Our target was a bacterial DUF1801 domain-containing protein: MTETRYGTFAELLADTNLEMRPVATALRELILDVHPEAVEVVRLGDRAATFGVGPKKMSEAHSYVLPYDNWVNLGFFWGANLDDPDSRLEGTGANMRHVKVRTLDEVADPTLRALIQEALAERQAAAGPTNGA

We started from this antibody Fv: VH: EVQLVQSGAEVKKPGSSVKVSCKASGYTFDDYSISWVRQAPGQGLEWMGEIVIAFGDIYYAQKFQGRVTITADESTSTAYMELSSLRSEDTAVYYCARALIYGNSGFEYWGQGTLVTVSS VL: NFMLTQPHSVSESPGKTVTISCTRSSGSIGDDAVQWYQQRPGSAPTTVIYRNKRRPSGVPDRFSGSIDSSSNSASLTISGLKTEDEADYYCQSSDSSLDVRVFGGGTKLTVL

Folding the sequences together gives this model.
């Protein structure tokens, strides 16, 4: 199948290891707390949920949630542009970064909220008002 | 259907360069990554590098850093891999393969392979 | 900067079960996802397992994948072995800190 499959966050969780479901849910809730009007696109083909100022994956999304078996990636498509004083971000490319999140206690770390806030601000500035929700 | 069609076989002399193309069809090229993997005769698979098409983020295996250049042309849906300073041990089949941009899944679709022979 | 070590060859009779191991040399096998590829002579590889244990559409359920933290390894298990399963098998994982992919050395499966 070459077509991108879309769905709901519940469908993403149903295919997620049980121990990681609370972590993925908490990360989604954190992103939506920072950006209540986020356009959430659950990309079942990618096994990820993206969050942005619009529905486009690369140009409009600021964050994604991607569960693995034993961690959840909190990712930032434009992560190289973010201030990262605590060196939380992983990745060596020109743009994309992520944080591996293994526990609920880690989701409560205020540095994650700060990164999400910066990612939202970066995409709002870059994408402009033309596709705002 | 997804297809990755590579350029034809090449015979090269030591010290020269080769550039292999990989033309994609049947999907949205900018939504994915392209990896390059080689296989010397009778040997295993060896990852060379990967490009995230929409961003141009490029990752190289340390072994090839400085000799390999990976690029893409979005207007023609084509990825390229260029390997310079060729040696006889670079004789291999070179594959392109489609990957998700997150670095987290395998390669669902592969090109047919391009044989590059390096001989004097 | 880790290696994935596989046995060079394994063999087993039709109808039986074979397990191919993939041992990670440093760091934890659980630090990233493991894929398995099947390659027949003269053909490009195809995916039989991705993200440790998942099967692409069309791959029969007699192929399964698992992770064993205690031996720091992944395994591909093929039950109900058929002659068409005779191929080379490669494991593959990633080092997300370096953004690189790593292949195992490959295993030739012979079905006697």
């Amino acid at each position: 199948m070459t077509e991108t499959r879309y769905g709901t966050f519940a469908e993403l969780l149903a295919d997620t290891n049980l121990e990681m479901r609370p972590v993925a849910t908490a990360l989604r809730e954190l992103i939506l707390d920072v950006h209540p009007e986020a356009v959430e696109v659950v990309r079942l083909g990618d096994r990820a949920a993206t969050f942005g100022v619009g529905p486009k994956k690369m140009s409009e999304a600021h964050s994604y949630v991607l569960p693995y078996d034993n961690w959840v990636n909190l990712g930032f498509f434009w992560g190289a542009n973010l201030d990262d004083p605590d060196s939380r971000l992983e990745g060596t490319g020109a743009n994309m970064r992520h944080v591996k999140v293994r526990t609920l206690d880690e989701v409560a770390d205020p540095t994650l909220r700060a990164l999400i806030q910066e990612a939202l601000a970066e995409r709002q500035a870059a994408a402009g008002p033309t596709n705002g929700a | 259907e997804v297809q990755l069609v590579q350029s034809g076989a090449e015979v090269k002399k030591p010290g020269s360069s080769v550039k292999v193309s990989c033309k994609a069809s049947g999907y949205t090229f900018d939504d994915y990554s392209i990896s390059w993997v080689r296989q010397a005769p009778g040997q295993g698979l060896e990852w060379m590098g990967e490009i995230v098409i929409a961003f141009g983020d490029i990752y190289y295996a340390q072994k090839f850093q400085g000799r390999v250049t990976i690029t893409a042309d979005e207007s023609t849906s084509t990825a390229y891999m260029e390997l310079s300073s060729l040696r006889s041990e670079d004789t291999a089949v070179y594959y392109c393969a489609r990957a998700l941009i997150y670095g987290n899944s395998g390669f669902e679709y592969w090109g047919q392979g391009t044989l590059v022979t390096v001989s004097s | 900067n880790f290696m994935l070590t596989q046995p060079h060859s394994v063999s087993e009779s039709p109808g039986k079960t074979v397990t191919i191991s993939c041992t990670r040399s440093s760091g934890s096998i659980g630090d990233d996802a493991v894929q398995w590829y099947q390659q027949r002579p003269g053909s490009a590889p195809t995916t039989v397992i991705y993200r440790n244990k998942r099967r692409p559409s069309g791959v029969p359920d007699r192929f399964s994948g698992s992770i064993d933290s205690s031996s720091n390894s992944a395994s591909l298990t093929i039950s109900g072995l058929k002659t068409e399963d005779e191929a080379d098998y490669y494991c593959q994982s990633s080092d997300s800190s370096l953004d690189v992919r790593v292949f195992g050395g490959g295993t030739k499966l012979t079905v006697l």

I'll mark heavy-chain residues H: and light-chain residues L:, leaving target residues unprefixed. Numbering runs sequentially along each chain.

The site was mostly loops and strands. H:F55 and H:I101 shared a hydrophobic patch around M58, F77 and M96, with H:Y102 alongside and H:D57 against the G93 to M96 loop. The light chain reached polar residues including D15, D69 and K100. All structures and outcomes here were computed rather than measured, with changes in binding reflecting how each predicted interface was rated.

The first mutant combined H:L100D and H:Y102F, and predicted affinity fell sharply. The aspartate put a negative charge beside D46, where leucine had rested. The phenylalanine kept tyrosine's packing but lacked the hydroxyl that hydrogen-bonded to D46. Either change could have hurt.

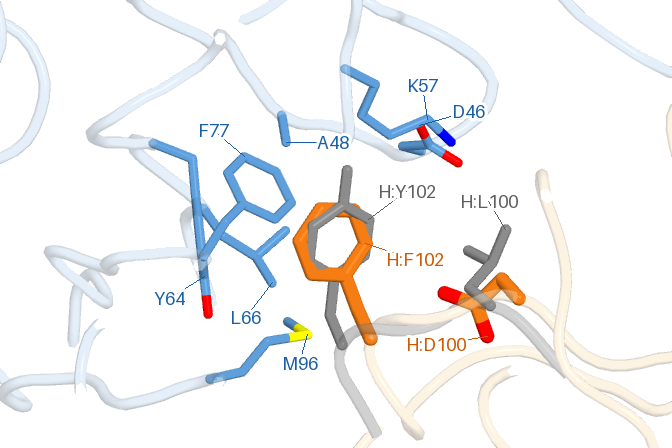
H:L100D and H:Y102F near D46, Y64 and F77, with old side chains gray, new ones orange and target residues blue. These views use one predicted model apiece and draw its polar contacts as dashes; the text goes by what most predictions agree on, which may be fewer bonds.

H:D57L with L:S96Q was predicted to make the antibody far less potent at binding than the starting design. No reliable pose emerged. H:D57 had hydrogen-bonded to the backbone of A94, N95 and M96, which a leucine side chain cannot do, and L:S96 had bonded to K100.

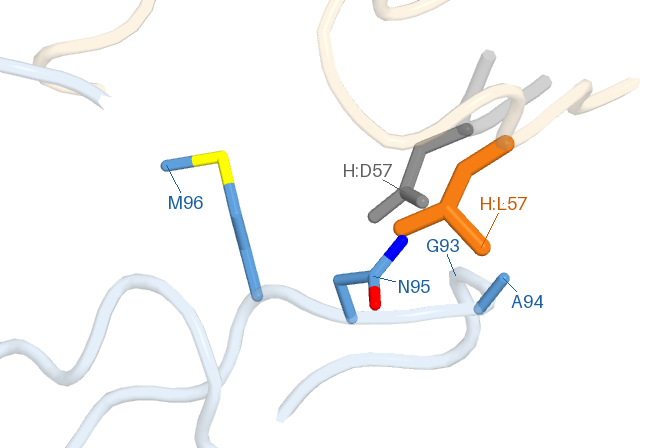
H:D57L, overlaid on the earlier pose, beside G93, A94, N95 and M96.

The mutant carrying H:I101V and L:K53Y was a stronger predicted binder than the start. Valine kept M58 and M96 while giving up F77. L:K53 had only grazed N17 and D69, whereas tyrosine hydrogen-bonded to both and lay against D69, a plausible source of the gain. Both substitutions went forward as the current lead.

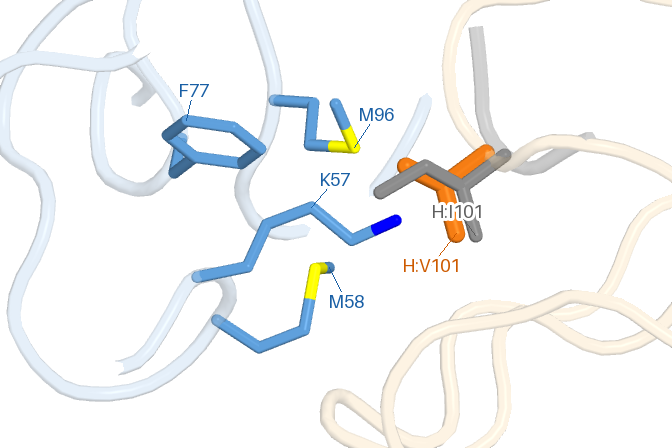
H:I101V among M58, F77 and M96.

After H:F55Y, H:Y102L and L:R51Q, modelled affinity was greatly reduced. H:Y55 kept its packing and added a hydrogen bond to the M58 backbone, and L:Q51 removed a positive charge near R47. But H:L102 lost the D46 hydrogen bond and the L66 contact, and nearby loop residues let go of Y68. Those losses may have dominated.

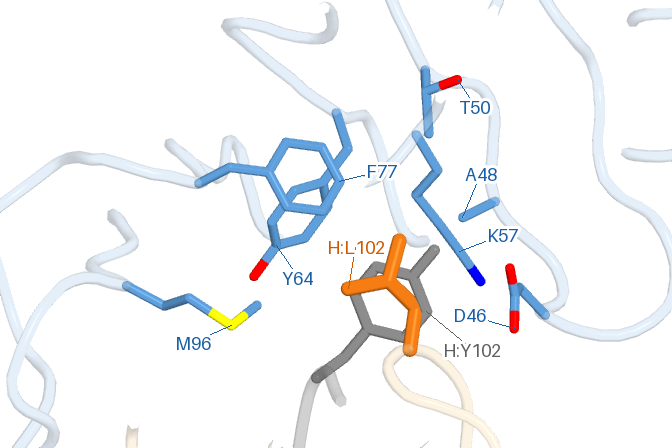
H:Y102L with D46, Y64 and F77.

H:V52I and H:F107V together were expected to make a more potent binder than the current lead. H:I52 only brushed M58 and M96, where valine had brushed M58, and H:107 had no lasting target contact before or after. The contacts did not explain the gain. This mutant became the current lead.

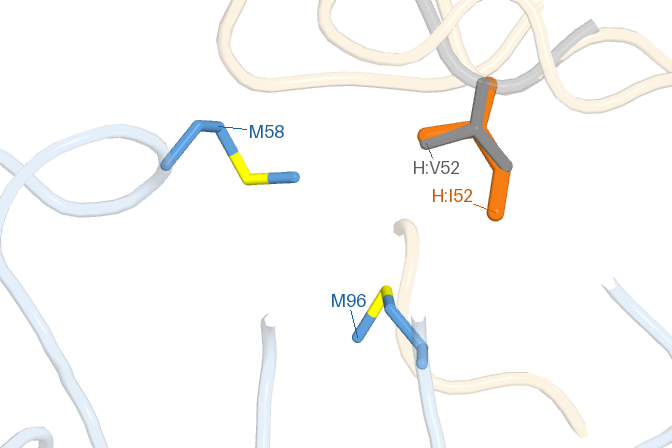
H:V52I near M58 and M96.

The H:Y32R and H:A54R mutant was a much weaker predicted binder than the current lead. H:R32 traded a hydrogen bond with T4 for one with the T2 backbone and a salt bridge with D46, but sat near the positive K57. H:R54 lay against M58, as alanine had. Repulsion, or charge beside a hydrophobic patch, may have outweighed the new bonds.

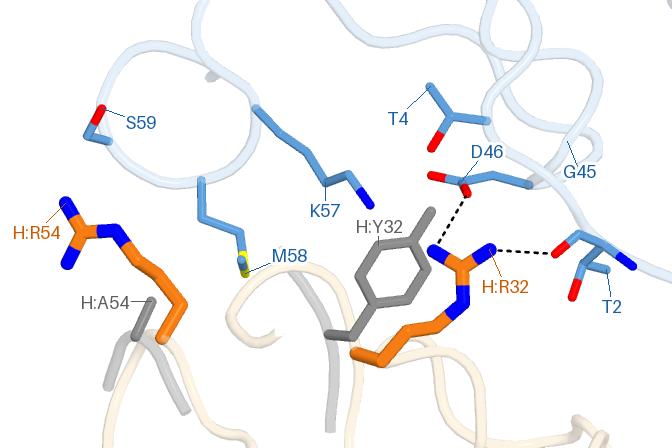
H:Y32R and H:A54R with T2, T4, D46, K57 and M58.

Computed affinity after H:D57S, H:L100R and H:G106Y dropped steeply. H:R100 added a salt bridge with D46 and a bond to the G45 backbone, and H:Y106 settled against M1, which glycine had scarcely reached. Serine, however, kept only the side-chain bond to N95 and lost the backbone one. Perhaps it was too short to hold that loop.

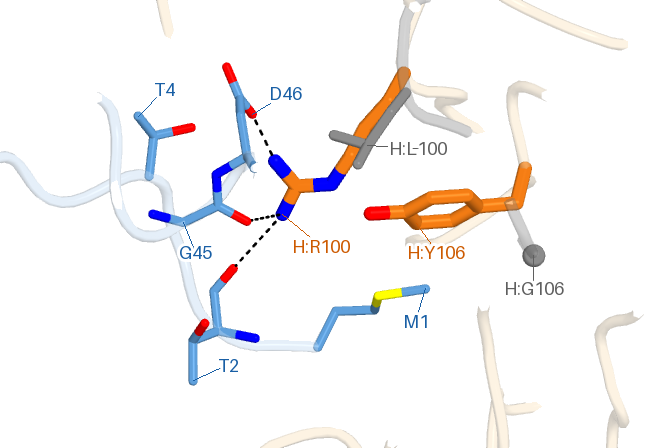
H:L100R and H:G106Y near M1, G45 and D46.

H:Y102R with H:V107I was predicted to leave the binder far less potent than the current lead. The complex could not be modelled with confidence. Since H:V107 had made no stable contact, I suspect the removal of tyrosine from D46, Y64, L66 and F77.

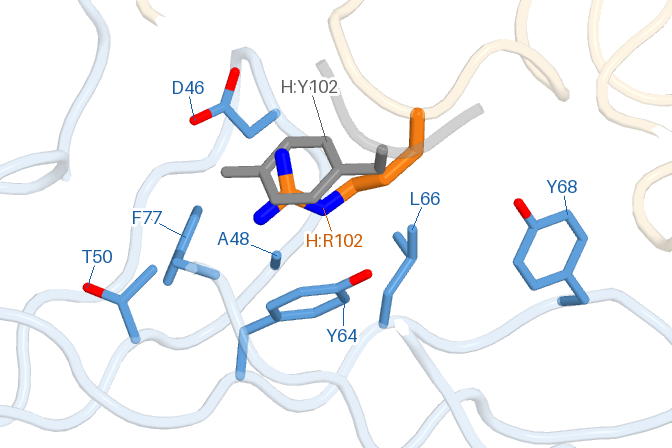
H:Y102R with D46, Y64, L66 and F77.

The mutant with H:F55G, H:Y102R and L:R54Y was a far weaker binder in the prediction. Glycine gave up the ring's hydrophobic packing, H:R102 made only glancing contacts, and L:Y54 kept a hydrogen bond to D15 but no salt bridge. The pose shifted too, perhaps because several anchors went at once.

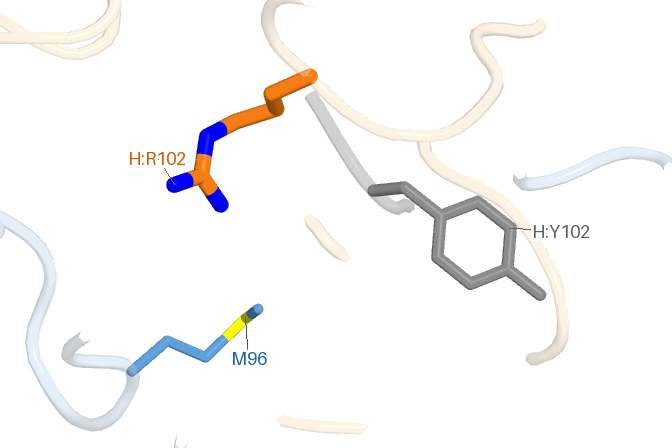
H:Y102R near M96, with the old binder overlaid on the new pose.

With H:F55W and H:Y102S, predicted affinity was much lower. There was no trustworthy pose to inspect. Both original rings had touched F77, so enlarging one while removing the other may have spoiled their shared fit.

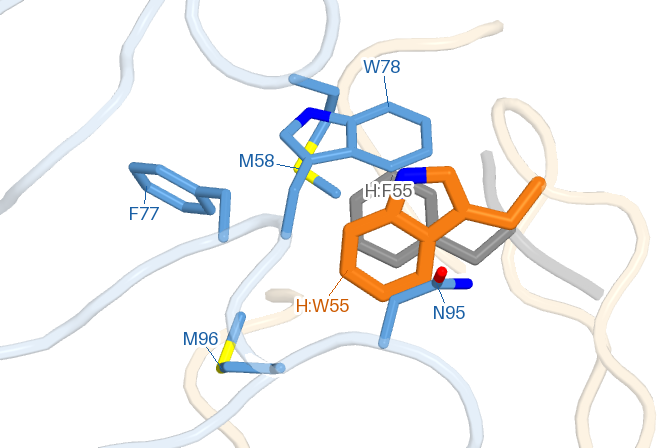
H:F55W with M58, F77, W78 and M96.

H:V101I and L:G30F were expected to render the antibody much less potent at binding. Isoleucine regained F77, and L:F30 lay against N70, where glycine had only skimmed W71. These added contacts did not account for the loss, although glycine can permit loop shapes that phenylalanine resists.

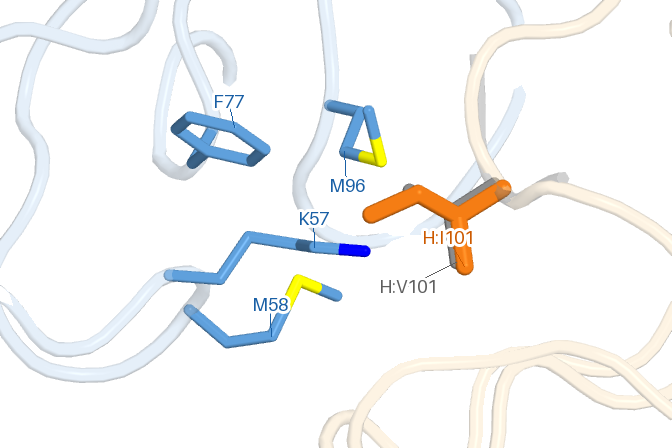
H:V101I among M58, F77 and M96.

The H:F55L, L:L98I and L:D99N mutant was a stronger predicted binder than the current lead. H:L55 still covered M58, F77, W78 and M96, and its backbone hydrogen-bonded to N95, suggesting that this patch did not require an aromatic ring there. L:I98 made fuller contact with T92, while L:N99 lost the aspartate's bonds to it. No single substitution could be credited, and all three entered the current lead.

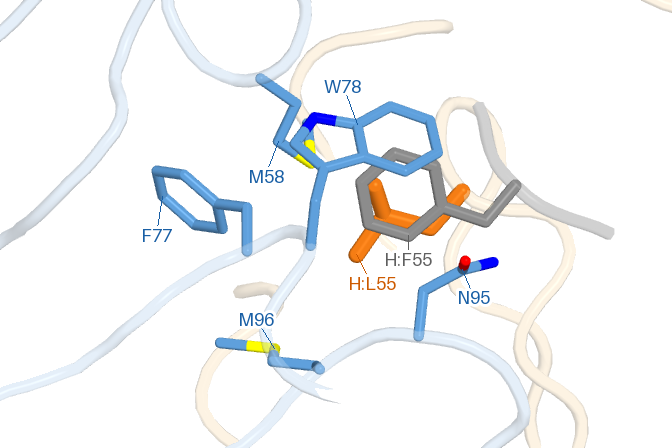
H:F55L with M58, F77, W78, N95 and M96.

Modelled affinity after H:L55F and H:L100P fell a long way. Phenylalanine resumed its earlier packing without the backbone bond to N95. Proline lost leucine's contacts with T2 and D46, the pose moved, and H:Y32 released T2 and T4. Earlier leads had accommodated H:F55, which made proline the likelier cause.

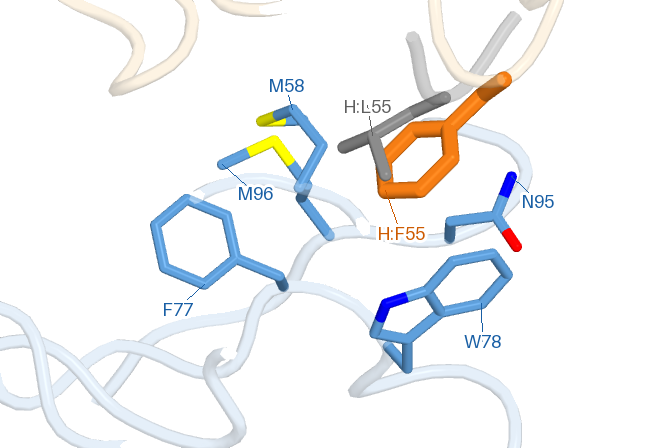
H:L55F with M58, F77, W78, N95 and M96.

H:Y102M with L:S97N was predicted to make the binder less potent than the current lead. Methionine preserved much of tyrosine's packing, which may have limited the damage, but lost the D46 hydrogen bond and the L66 and M96 contacts. L:N97 lost serine's bond to K100.

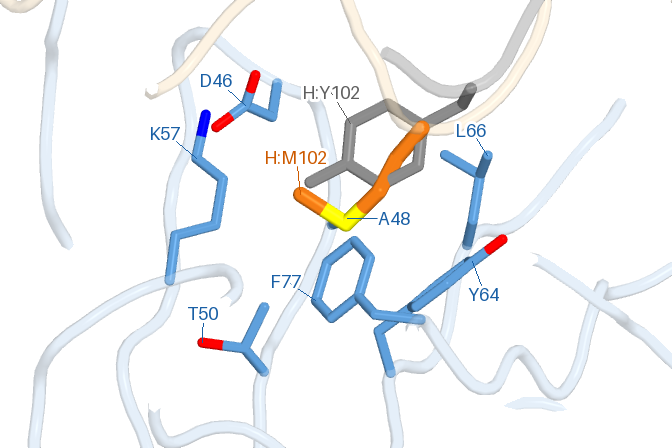
H:Y102M with D46, A48, Y64 and F77.

The H:D31W and H:R98Y mutant was computed to be a much weaker binder. Its placement on the target was uncertain. In the current lead, H:D31 had held K57 and H:R98 had hydrogen-bonded to T2, and bulky aromatics may have suited those polar contacts poorly.

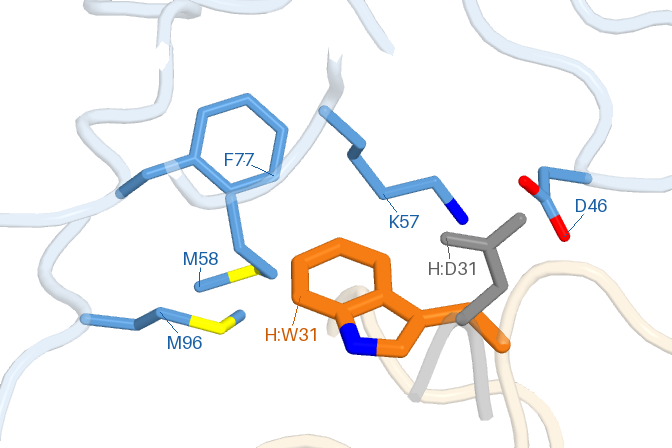
H:D31W with D46, K57 and M58.

After H:A99G, H:L100P and H:N104E, predicted affinity was reduced. H:E104 kept asparagine's packing against Y68 and added hydrogen bonds to Y68 and N73 and a salt bridge with K100. H:99 still had no lasting contact. Proline, though, gave up leucine's packing, and H:Y32 and H:R98 each lost a bond to T2. Adjacent glycine and proline may have reshaped the loop.

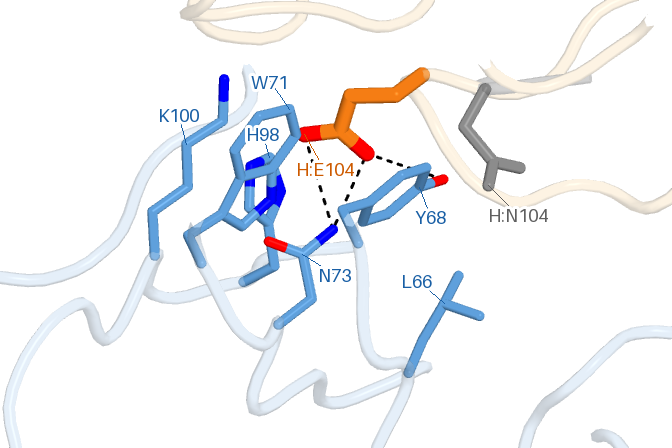
H:N104E near Y68, W71, N73 and K100.

The best design therefore carried H:V52I, H:F55L, H:I101V, H:F107V, L:K53Y, L:L98I and L:D99N. It had a confidently modelled interface and was predicted to bind far better than the start.

Here is its sequence: VH: EVQLVQSGAEVKKPGSSVKVSCKASGYTFDDYSISWVRQAPGQGLEWMGEIIIALGDIYYAQKFQGRVTITADESTSTAYMELSSLRSEDTAVYYCARALVYGNSGVEYWGQGTLVTVSS VL: NFMLTQPHSVSESPGKTVTISCTRSSGSIGDDAVQWYQQRPGSAPTTVIYRNYRRPSGVPDRFSGSIDSSSNSASLTISGLKTEDEADYYCQSSDSSINVRVFGGGTKLTVL

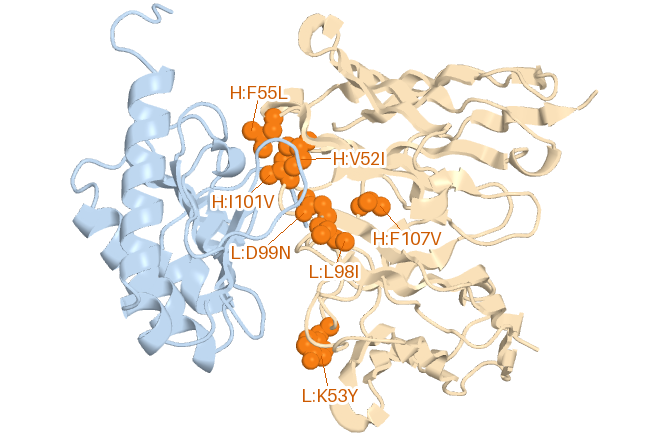
The final complex, with the target pale blue, the binder pale orange and side chains that differ from the start as orange spheres.

So what did this target want? Substitutions always came in groups, so the lessons for single positions are inferences. The predictions favored modest hydrophobic side chains around M58, namely leucine at H:55 and valine at H:101. They favored tyrosine at H:102, whose ring met Y64, L66 and F77 while its hydroxyl reached D46, with leucine nearby at H:100. Aspartate at H:57 held the loop around N95. At the edges, the best design kept polar contacts from H:D31 to K57, from H:Y32 and H:R98 to T2, from L:R51 and L:R54 to D15, and from L:S97 to K100.

The predictions disfavored every mutant that replaced H:Y102 or H:D57, put a charge or proline at H:100, or brought a new like charge beside D46 or K57. Extra salt bridges did not rescue those designs, while the favored mutants kept these anchors and adjusted the side chains around them.